The starting design is an 89-residue helical minibinder set against an invasion protein from Amylibacter, whose sequence here may be a single domain.

Target: MKLTVCSITLALGMTASSLAMAQSDETETPTTETPATEAPATPTEAPAESEAAPAQNETFPVASDDDGEVQLGQEFIRETHGDWQVRCIKGDEADACSLYQLLKDSDGNSVAEFNVVALPKGSQAVAGVTFITPLGTLLPSGAKMRIDSGKVRNYEYSWCEKSGCISRFGLPNSELDALKKGANAVMTITSVGAPDKPIPLAVSLTGITAAWDAIAPK

Starting binder: SLSLREILFMAEKWDAFDDFFSEYRKLRARFVEEDGSEEDFEEEFFDMLDDVLDRHDLSDSDRRRFYKMISDNKESFLERLRAFRRAKR

In silico complex, binder last:
Amino acid sequence: MKLTVCSITLALGMTASSLAMAQSDETETPTTETPATEAPATPTEAPAESEAAPAQNETFPVASDDDGEVQLGQEFIRETHGDWQVRCIKGDEADACSLYQLLKDSDGNSVAEFNVVALPKGSQAVAGVTFITPLGTLLPSGAKMRIDSGKVRNYEYSWCEKSGCISRFGLPNSELDALKKGANAVMTITSVGAPDKPIPLAVSLTGITAAWDAIAPK
Amino acid sequence: SLSLREILFMAEKWDAFDDFFSEYRKLRARFVEEDGSEEDFEEEFFDMLDDVLDRHDLSDSDRRRFYKMISDNKESFLERLRAFRRAKR
Repeated sequence: MKLTVCSITLALGMTASSLAMAQSDETETPTTETPATEAPATPTEAPAESEAAPAQNETFPVASDDDGEVQLGQEFIRETHGDWQVRCIKGDEADACSLYQLLKDSDGNSVAEFNVVALPKGSQAVAGVTFITPLGTLLPSGAKMRIDSGKVRNYEYSWCEKSGCISRFGLPNSELDALKKGANAVMTITSVGAPDKPIPLAVSLTGITAAWDAIAPK
Repeated sequence: SLSLREILFMAEKWDAFDDFFSEYRKLRARFVEEDGSEEDFEEEFFDMLDDVLDRHDLSDSDRRRFYKMISDNKESFLERLRAFRRAKR
């Protein structure tokens, strides 16, 4: 029985419809016998105050205001494939693009950003991931990735800046193929406020093959 | 959050950034082990940054942009050292 799982996303806890947390304001009054925690150990304020909104709200000025014409140097969403956005900067001859997905916890709170870029030919990896987590992230624990029942790979964080902590890692062709053929992927992070309680973040693989084909070297 | 422009620049210069972060991790591990001063860490950090930039064939503008991205976040690299020192205990 594994019901001691503590919900850690309380910073965004504007909606919790579970039975033990069916009260939308359970976060303010710990009245149910929540076995593991009083009110969220530290849901880290970063996700709550930041751009918890969907990618469209936070990322780009929507070009829809002006008949869709995108100016040189402007950031825009060129395509969407399933759960992946192709985000680009308009260029003279070619756009520079990456894949984007906003990752949510099991309660639906926006927690992290997963970015995939195509790397230059000759690199040891074919794709680069830029994974961005909240400022409350426990850095020595690393960022862990599992694809289906595969091995857990641990990636170090490179640095933090004002709005988040960054892990950069390369994917060789075999790992990219695993994502393209896989059913499930999970990134796992840990918060400084609850170091014993890993936070799994689902990475949707829906649309990833088409999204990758849209940015891969031609 | 990290801007799309920064993500794409770091992808364009992937190997140089990867080399930098690899060297940074080595420097950090040594200072966790030896308990050297943060002033000495900062001095060696910028020496290492210069060494990394010297061995990659970057244009003058890309070198300045790379340097600025790292130096503007110097405090974060120092805080990572502090975090690893705390975790060692």

All structures and effects on binding are computed predictions, not measurements.

The binder's first helix lies across target strands, with L4, I7, L8 and A11 covering a patch that includes target I89, N115 and V117. From the second helix, W14 and F21 flank target R168. From the fourth, M69 and F77 meet target W159, while R80 and F84 reach target L139 and P140 in a helix. Mutations always refer to the binder, and each candidate is built on and compared with the current lead, initially this design.

Suppose S1G+R80K is present. Is the design predicted to become a poorer binder?

Result: No, a better one, and it becomes the current lead. In the fourth helix, K80 keeps arginine's contact with target L139 and adds hydrogen bonds to the backbone of target Y157 and S158. Binder position 1 retains its backbone hydrogen bond to target S163, and binder D18 gains a salt bridge to target R168, although some polar contacts elsewhere are lost. Lysine's compact charged tip may suit the backbone carbonyls, but neither mutation is tested alone.

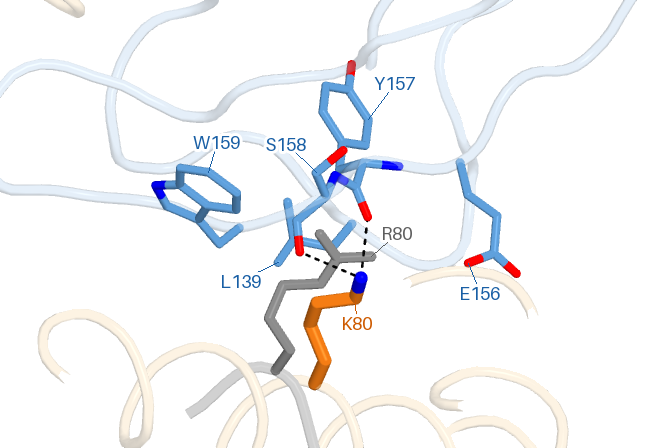
R80K beside target L139, Y157 and S158, with the old side chain gray, the new one orange and target residues blue. Each close-up shows one of several predicted models, with close polar atoms joined by dashes; a bond that most other predictions lack is treated as absent in the text.

If D15E is introduced, what happens to binding?

Result: Predicted binding stays put, and the lead is unchanged. D15, in the second helix, only grazes target S123, and the longer glutamate finds no stable partner.

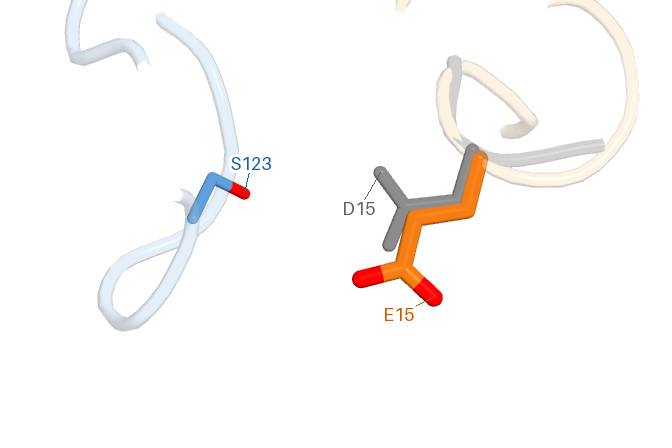
D15E near target S123.

Where does the L8F candidate stand relative to the current lead?

Result: Ahead in predicted binding, so L8F is carried forward. In the first helix, leucine touches target I89, A96 and C97. Phenylalanine keeps these and also reaches target S98 and V117, suggesting that the larger ring fills this mostly nonpolar strand surface better.

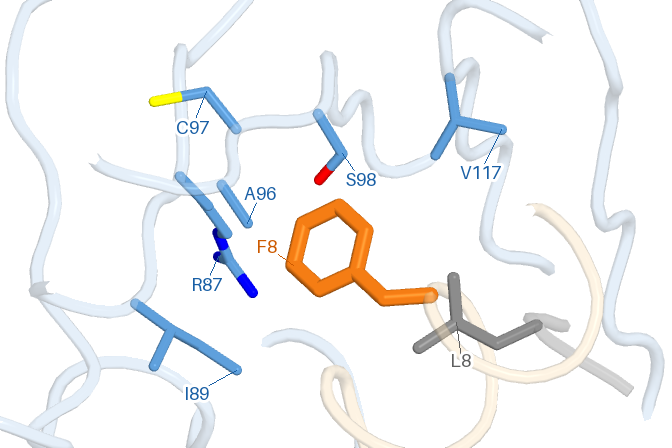
L8F among target I89, A96, C97, S98 and V117.

Could D15E+Y24E+L78F weaken the interaction?

Result: Unlikely; it is predicted to strengthen it, and all three mutations join the lead. Binder E15 only brushes target G122 and S123, and binder positions 24 and 78 have no lasting target contact before or after. Binder R25 regains a salt bridge with target E156, but the mutated residues' own contacts do not explain the gain. D15E alone was neutral, which points to the other mutations or the combination.

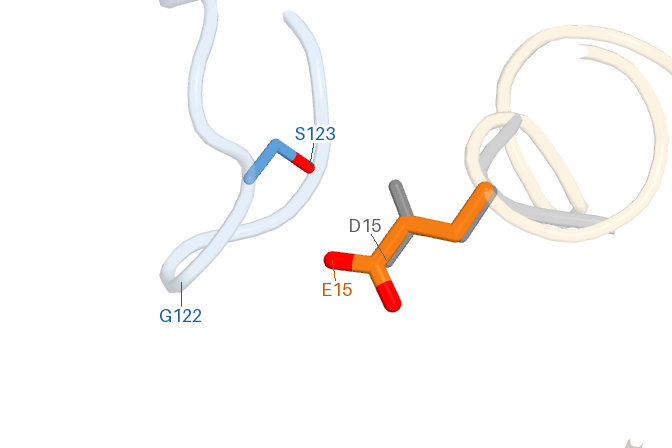
D15E near target G122 and S123.

Does the F21Y+F84M candidate hold the target more tightly?

Result: Seemingly not; its modelled grip loosens, and it is dropped. Binder Y21 keeps the ring's packing and adds a hydrogen bond to target S158. In the fourth helix, however, M84 loses phenylalanine's contact with target P140, binder A87 also leaves that proline, and binder K80 leaves target L139. This lost packing may outweigh the new bond, though either mutation could be responsible.

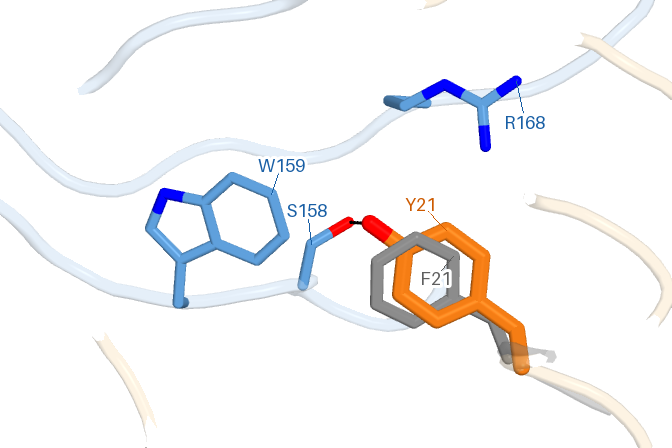
F21Y beside target S158, W159 and R168.

Suppose E15D+F21I is present. Does the design become a poorer binder?

Result: No, it is predicted to be about as good, and the lead stands. Binder position 15 gives up only a glancing touch. Binder I21 holds target S158 and W159 but not R168, while binder F17 and I70 pick up target W159, perhaps compensating for the smaller side chain.

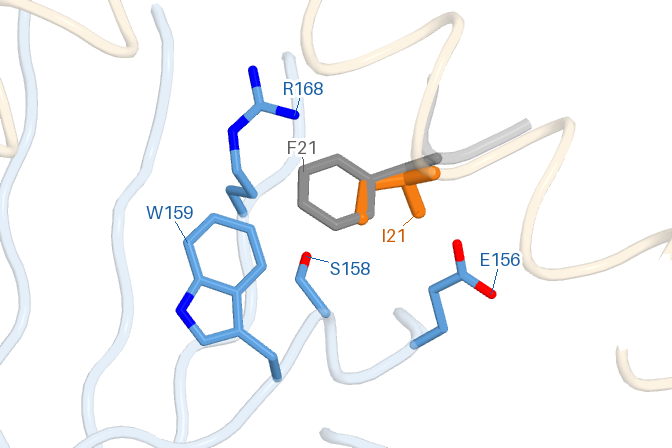
F21I with target E156, S158, W159 and R168.

What happens to binding when F17W is introduced?

Result: Computed binding holds steady, so the lead keeps F17. This second-helix position trades a faint touch on target R168 for packing against target W159, which is already well surrounded and may have little more to offer.

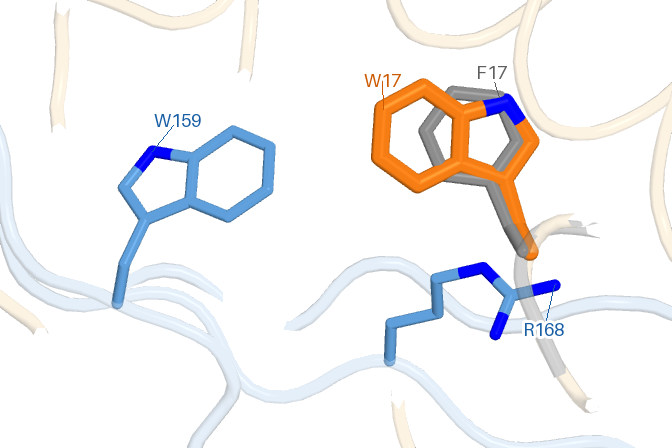
F17W near target W159 and R168, with the old binder laid onto the new pose.

Where does I7V+R28S+K80A stand against the current lead?

Result: Far behind in the prediction, and it is discarded. Binder I7 rests on target N115 and T130, which the shorter valine hardly reaches. Binder S28 loses arginine's salt bridge to target E156, and binder A80 loses lysine's packing and hydrogen bonds. The pose shifts, and binder M10 and M69 leave target W159. With three side chains shortened together, the blame cannot be divided.

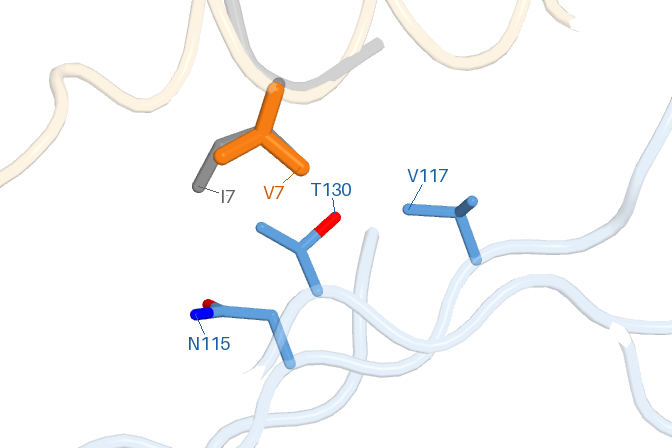
I7V near target N115, V117 and T130, with the old binder laid onto the new pose.

Could R5K+R28L weaken the interaction?

Result: Unlikely; it is expected to stay similar, and the lead is retained. Binder K5 still touches target I89 but loses arginine's hydrogen bond to the target G73 backbone. Binder L28 cannot form the salt bridge to target E156. The pose shifts and gains contacts elsewhere, so both arginines appear replaceable, making R28S a less likely cause of the previous decline.

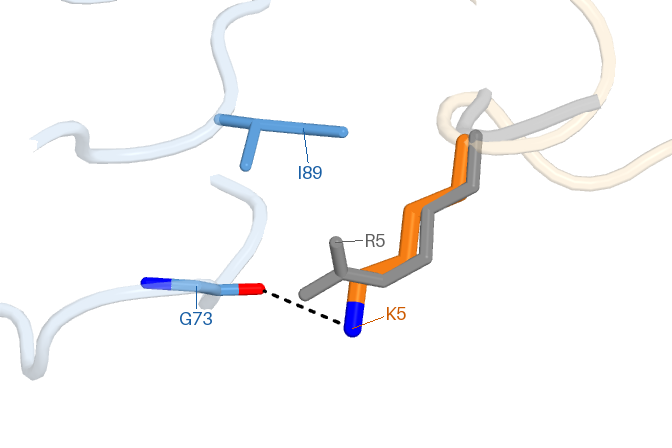
R5K beside target G73 and I89.

Does the I7G+A83P candidate hold on more tightly?

Result: Seemingly not; its predicted grip loosens greatly, and it is set aside. Binder G7 has no side chain to cover target N115 and T130, and binder P83 loses alanine's contact with target P140. The pose shifts, with further packing lost at target L139 and P140. Glycine and proline both tend to destabilize helices, so either could contribute.

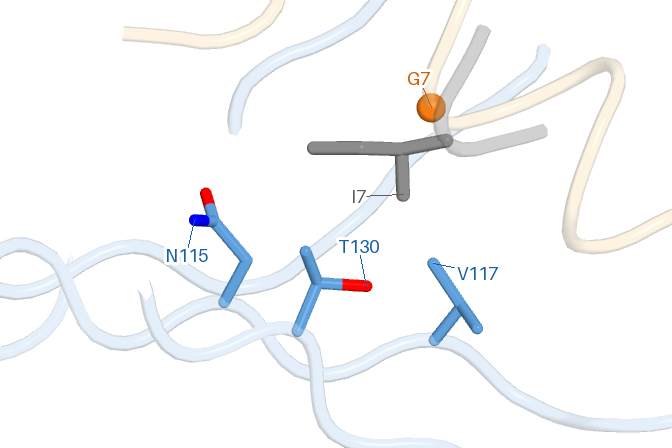
I7G opposite target N115, V117 and T130.

Suppose L4M is present. Does binding suffer?

Result: No, it is modelled as about equal, and the lead keeps L4. From the first helix, methionine covers target E75, R87, C88 and I89 just as leucine does, consistent with their similar size and nonpolar character.

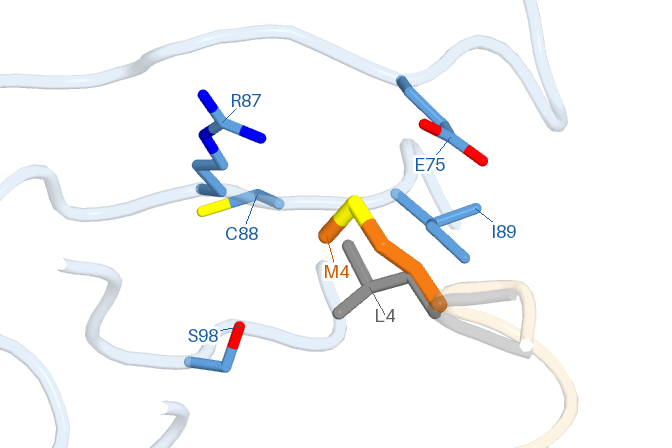
L4M against target E75, R87, C88 and I89.

If F8Y+N73M+S76L is introduced, what happens to binding?

Result: Predicted binding falls sharply, and none of the mutations is kept. Binder Y8 retains target A96 and V117 but loses I89, C97 and S98, possibly because its hydroxyl fits the patch poorly. Binder positions 73 and 76 still touch target W159, but leucine replaces serine's hydrogen bond to the target C160 backbone with simple packing. Binder M69 also leaves target W159. No single cause is isolated.

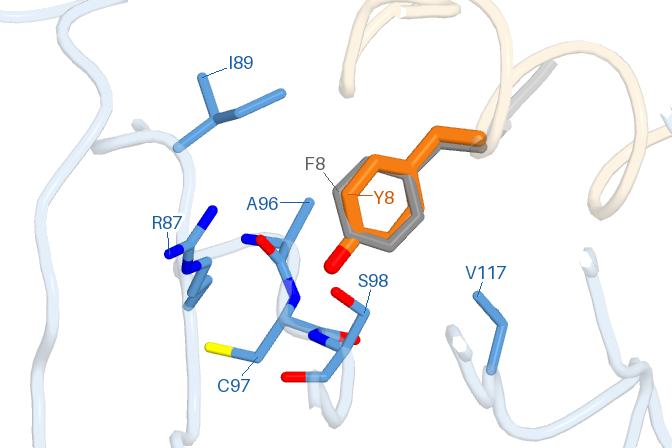
F8Y among target I89, A96, C97, S98 and V117.

How does the F17I candidate compare with the current lead?

Result: Level in predicted binding, so it is not adopted. Binder I17 settles against target R168, which phenylalanine only grazes, but binder F21 loses that same contact. The two changes may cancel.

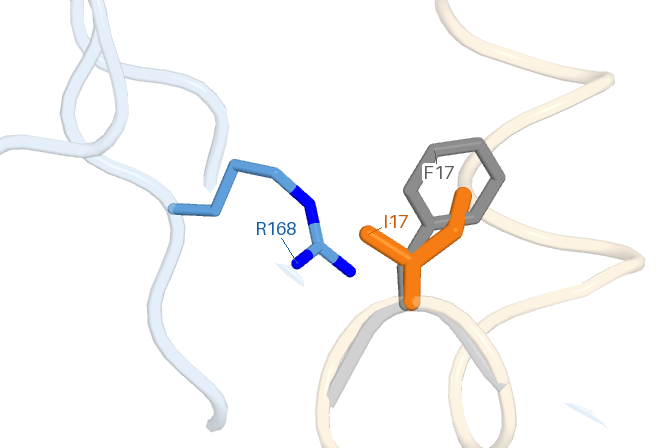
F17I beside target R168, with the old binder laid onto the new pose.

Could F8L+M10L+E12K weaken the interaction?

Result: Unlikely; the computed interaction stays similar, and the lead remains. Along the first helix, L8 gives up target S98 and V117, L10 keeps target W159 but loses R168, and position 12 still only skims target P120. Since L8F helped alone, something may offset its reversal here, perhaps the new backbone hydrogen bond between binder W14 and target R168.

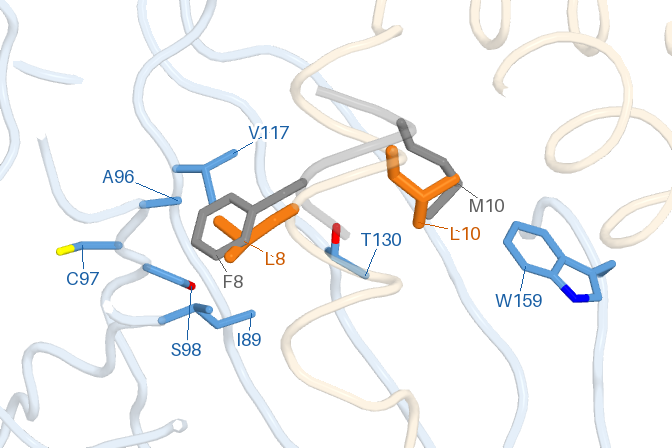
F8L and M10L with target I89, S98, V117 and W159.

Does the G1V+K80Y candidate grip the target more tightly?

Result: Seemingly not; its modelled hold is far weaker, and it is rejected. Binder V1 makes a backbone hydrogen bond to target S163, which the lead's glycine only brushes. Binder Y80 packs against target L139 and Y157 and bonds to the latter's backbone, but loses the bond to target S158. Exchanging a flexible cation for a bulky neutral ring is a plausible cause, although G1V is not excluded.

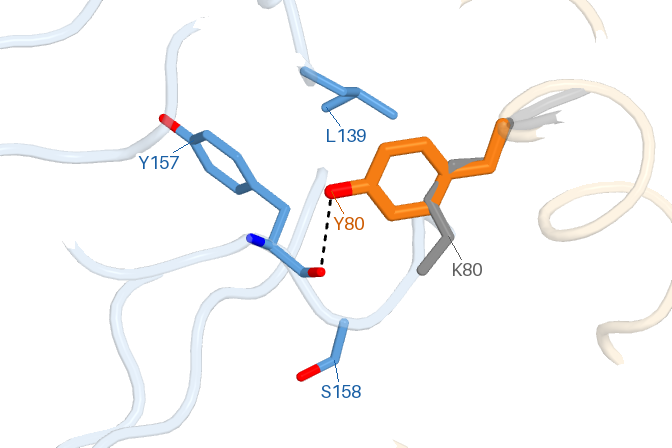
K80Y near target L139, Y157 and S158, with the old binder laid onto the new pose.

Suppose L2Q+L4K is present. Is this a poorer binder?

Result: No, it is predicted to be about as good, leaving the lead in place. In the binder's opening loop, Q2 loses leucine's packing on target I132 and I166. Binder K4 gives up target R87 and C88 but gains a salt bridge to target E75 and hydrogen bonds to target S98 and N115. The polar gains may balance the lost packing.

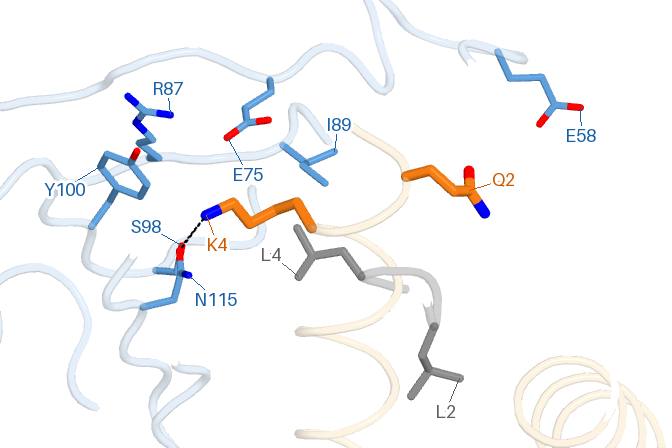
L4K and L2Q with target E75, I89, S98 and N115.

What happens to binding with I7W+W14L+K80Q?

Result: Predicted binding drops steeply, and the candidate is not kept. No reliable pose emerges, so its contacts cannot be read. In the lead, I7 sits on target N115 and T130, W14 spans target L119, G128, R168 and F169, and K80 bonds to the target backbone. Crowding at the first site, lost bulk at the second and lost charge at the third are all possible causes.

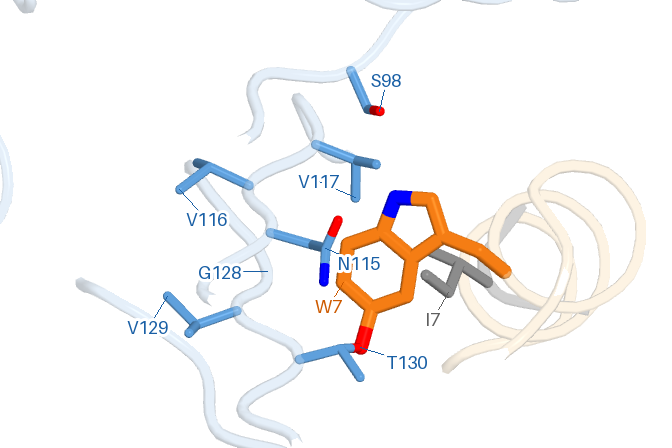
I7W with target N115, V117 and T130.

Where does L2Y+R5N+D18E stand relative to the current lead?

Result: Level in computed binding, so the lead is unchanged. Binder Y2 keeps target I132 and I166 and adds T130, W159 and E161. Binder N5 loses the hydrogen bond to target G73, while binder E18 preserves the salt bridge to target R168, which binder F21 no longer touches. Wider contact from the loop brings no net benefit in this combination.

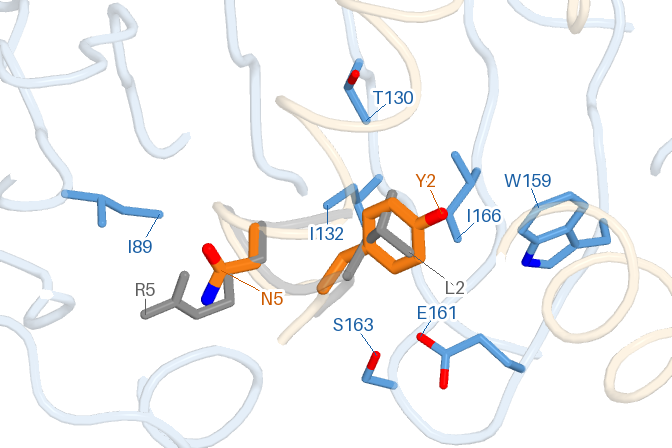
L2Y and R5N with target I89, T130, I132, W159, E161 and I166.

The best design overall carries S1G+L8F+D15E+Y24E+L78F+R80K. It is predicted to bind far better than the start, with a confidently modelled interface.

Final binder: GLSLREIFFMAEKWEAFDDFFSEERKLRARFVEEDGSEEDFEEEFFDMLDDVLDRHDLSDSDRRRFYKMISDNKESFFEKLRAFRRAKR

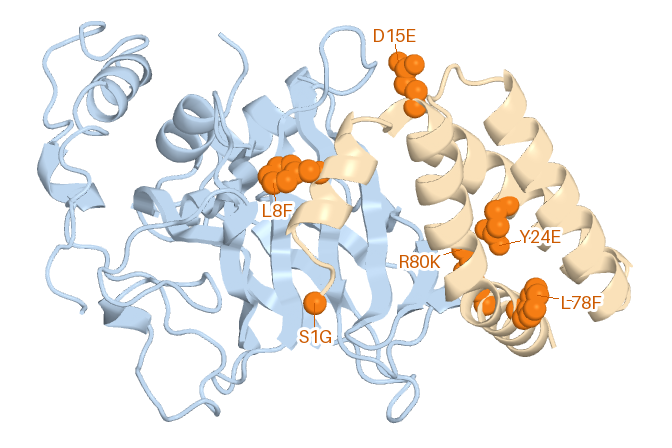
The final complex, with the target pale blue, the binder pale orange and side chains that differ from the start as orange spheres.

The predictions favor nonpolar side chains of fitting size along the target's strands. Phenylalanine at binder position 8, reaching from target I89 to V117, is the only gain traced to a single mutation, though leucine serves in one combination. Isoleucine appears preferred at binder position 7, against target N115 and T130. The best design also keeps W14 against target R168, pairs D18 with that arginine, and surrounds target W159 with binder M10, F21, M69 and F77.

On the binder's fourth helix, the predictions favor K80 and S76 for hydrogen bonds to the target backbone, with A83, F84 and A87 covering target P140. Every candidate that replaces binder I7 or K80 fares far worse, although always with other mutations present. Binder positions 2, 4, 5, 17 and 28 tolerate some change, and extra contacts there bring no predicted gain. Binder E24 and F78 arrive with an improvement but have no steady contact with the target.

On the evidence of combined mutations, the binder changes to avoid are shrinking or greatly enlarging I7, adding a hydroxyl to F8, shrinking W14, replacing K80 with a neutral residue, removing the S76 hydroxyl, and disturbing the fourth helix's packing with proline at 83 or methionine at 84.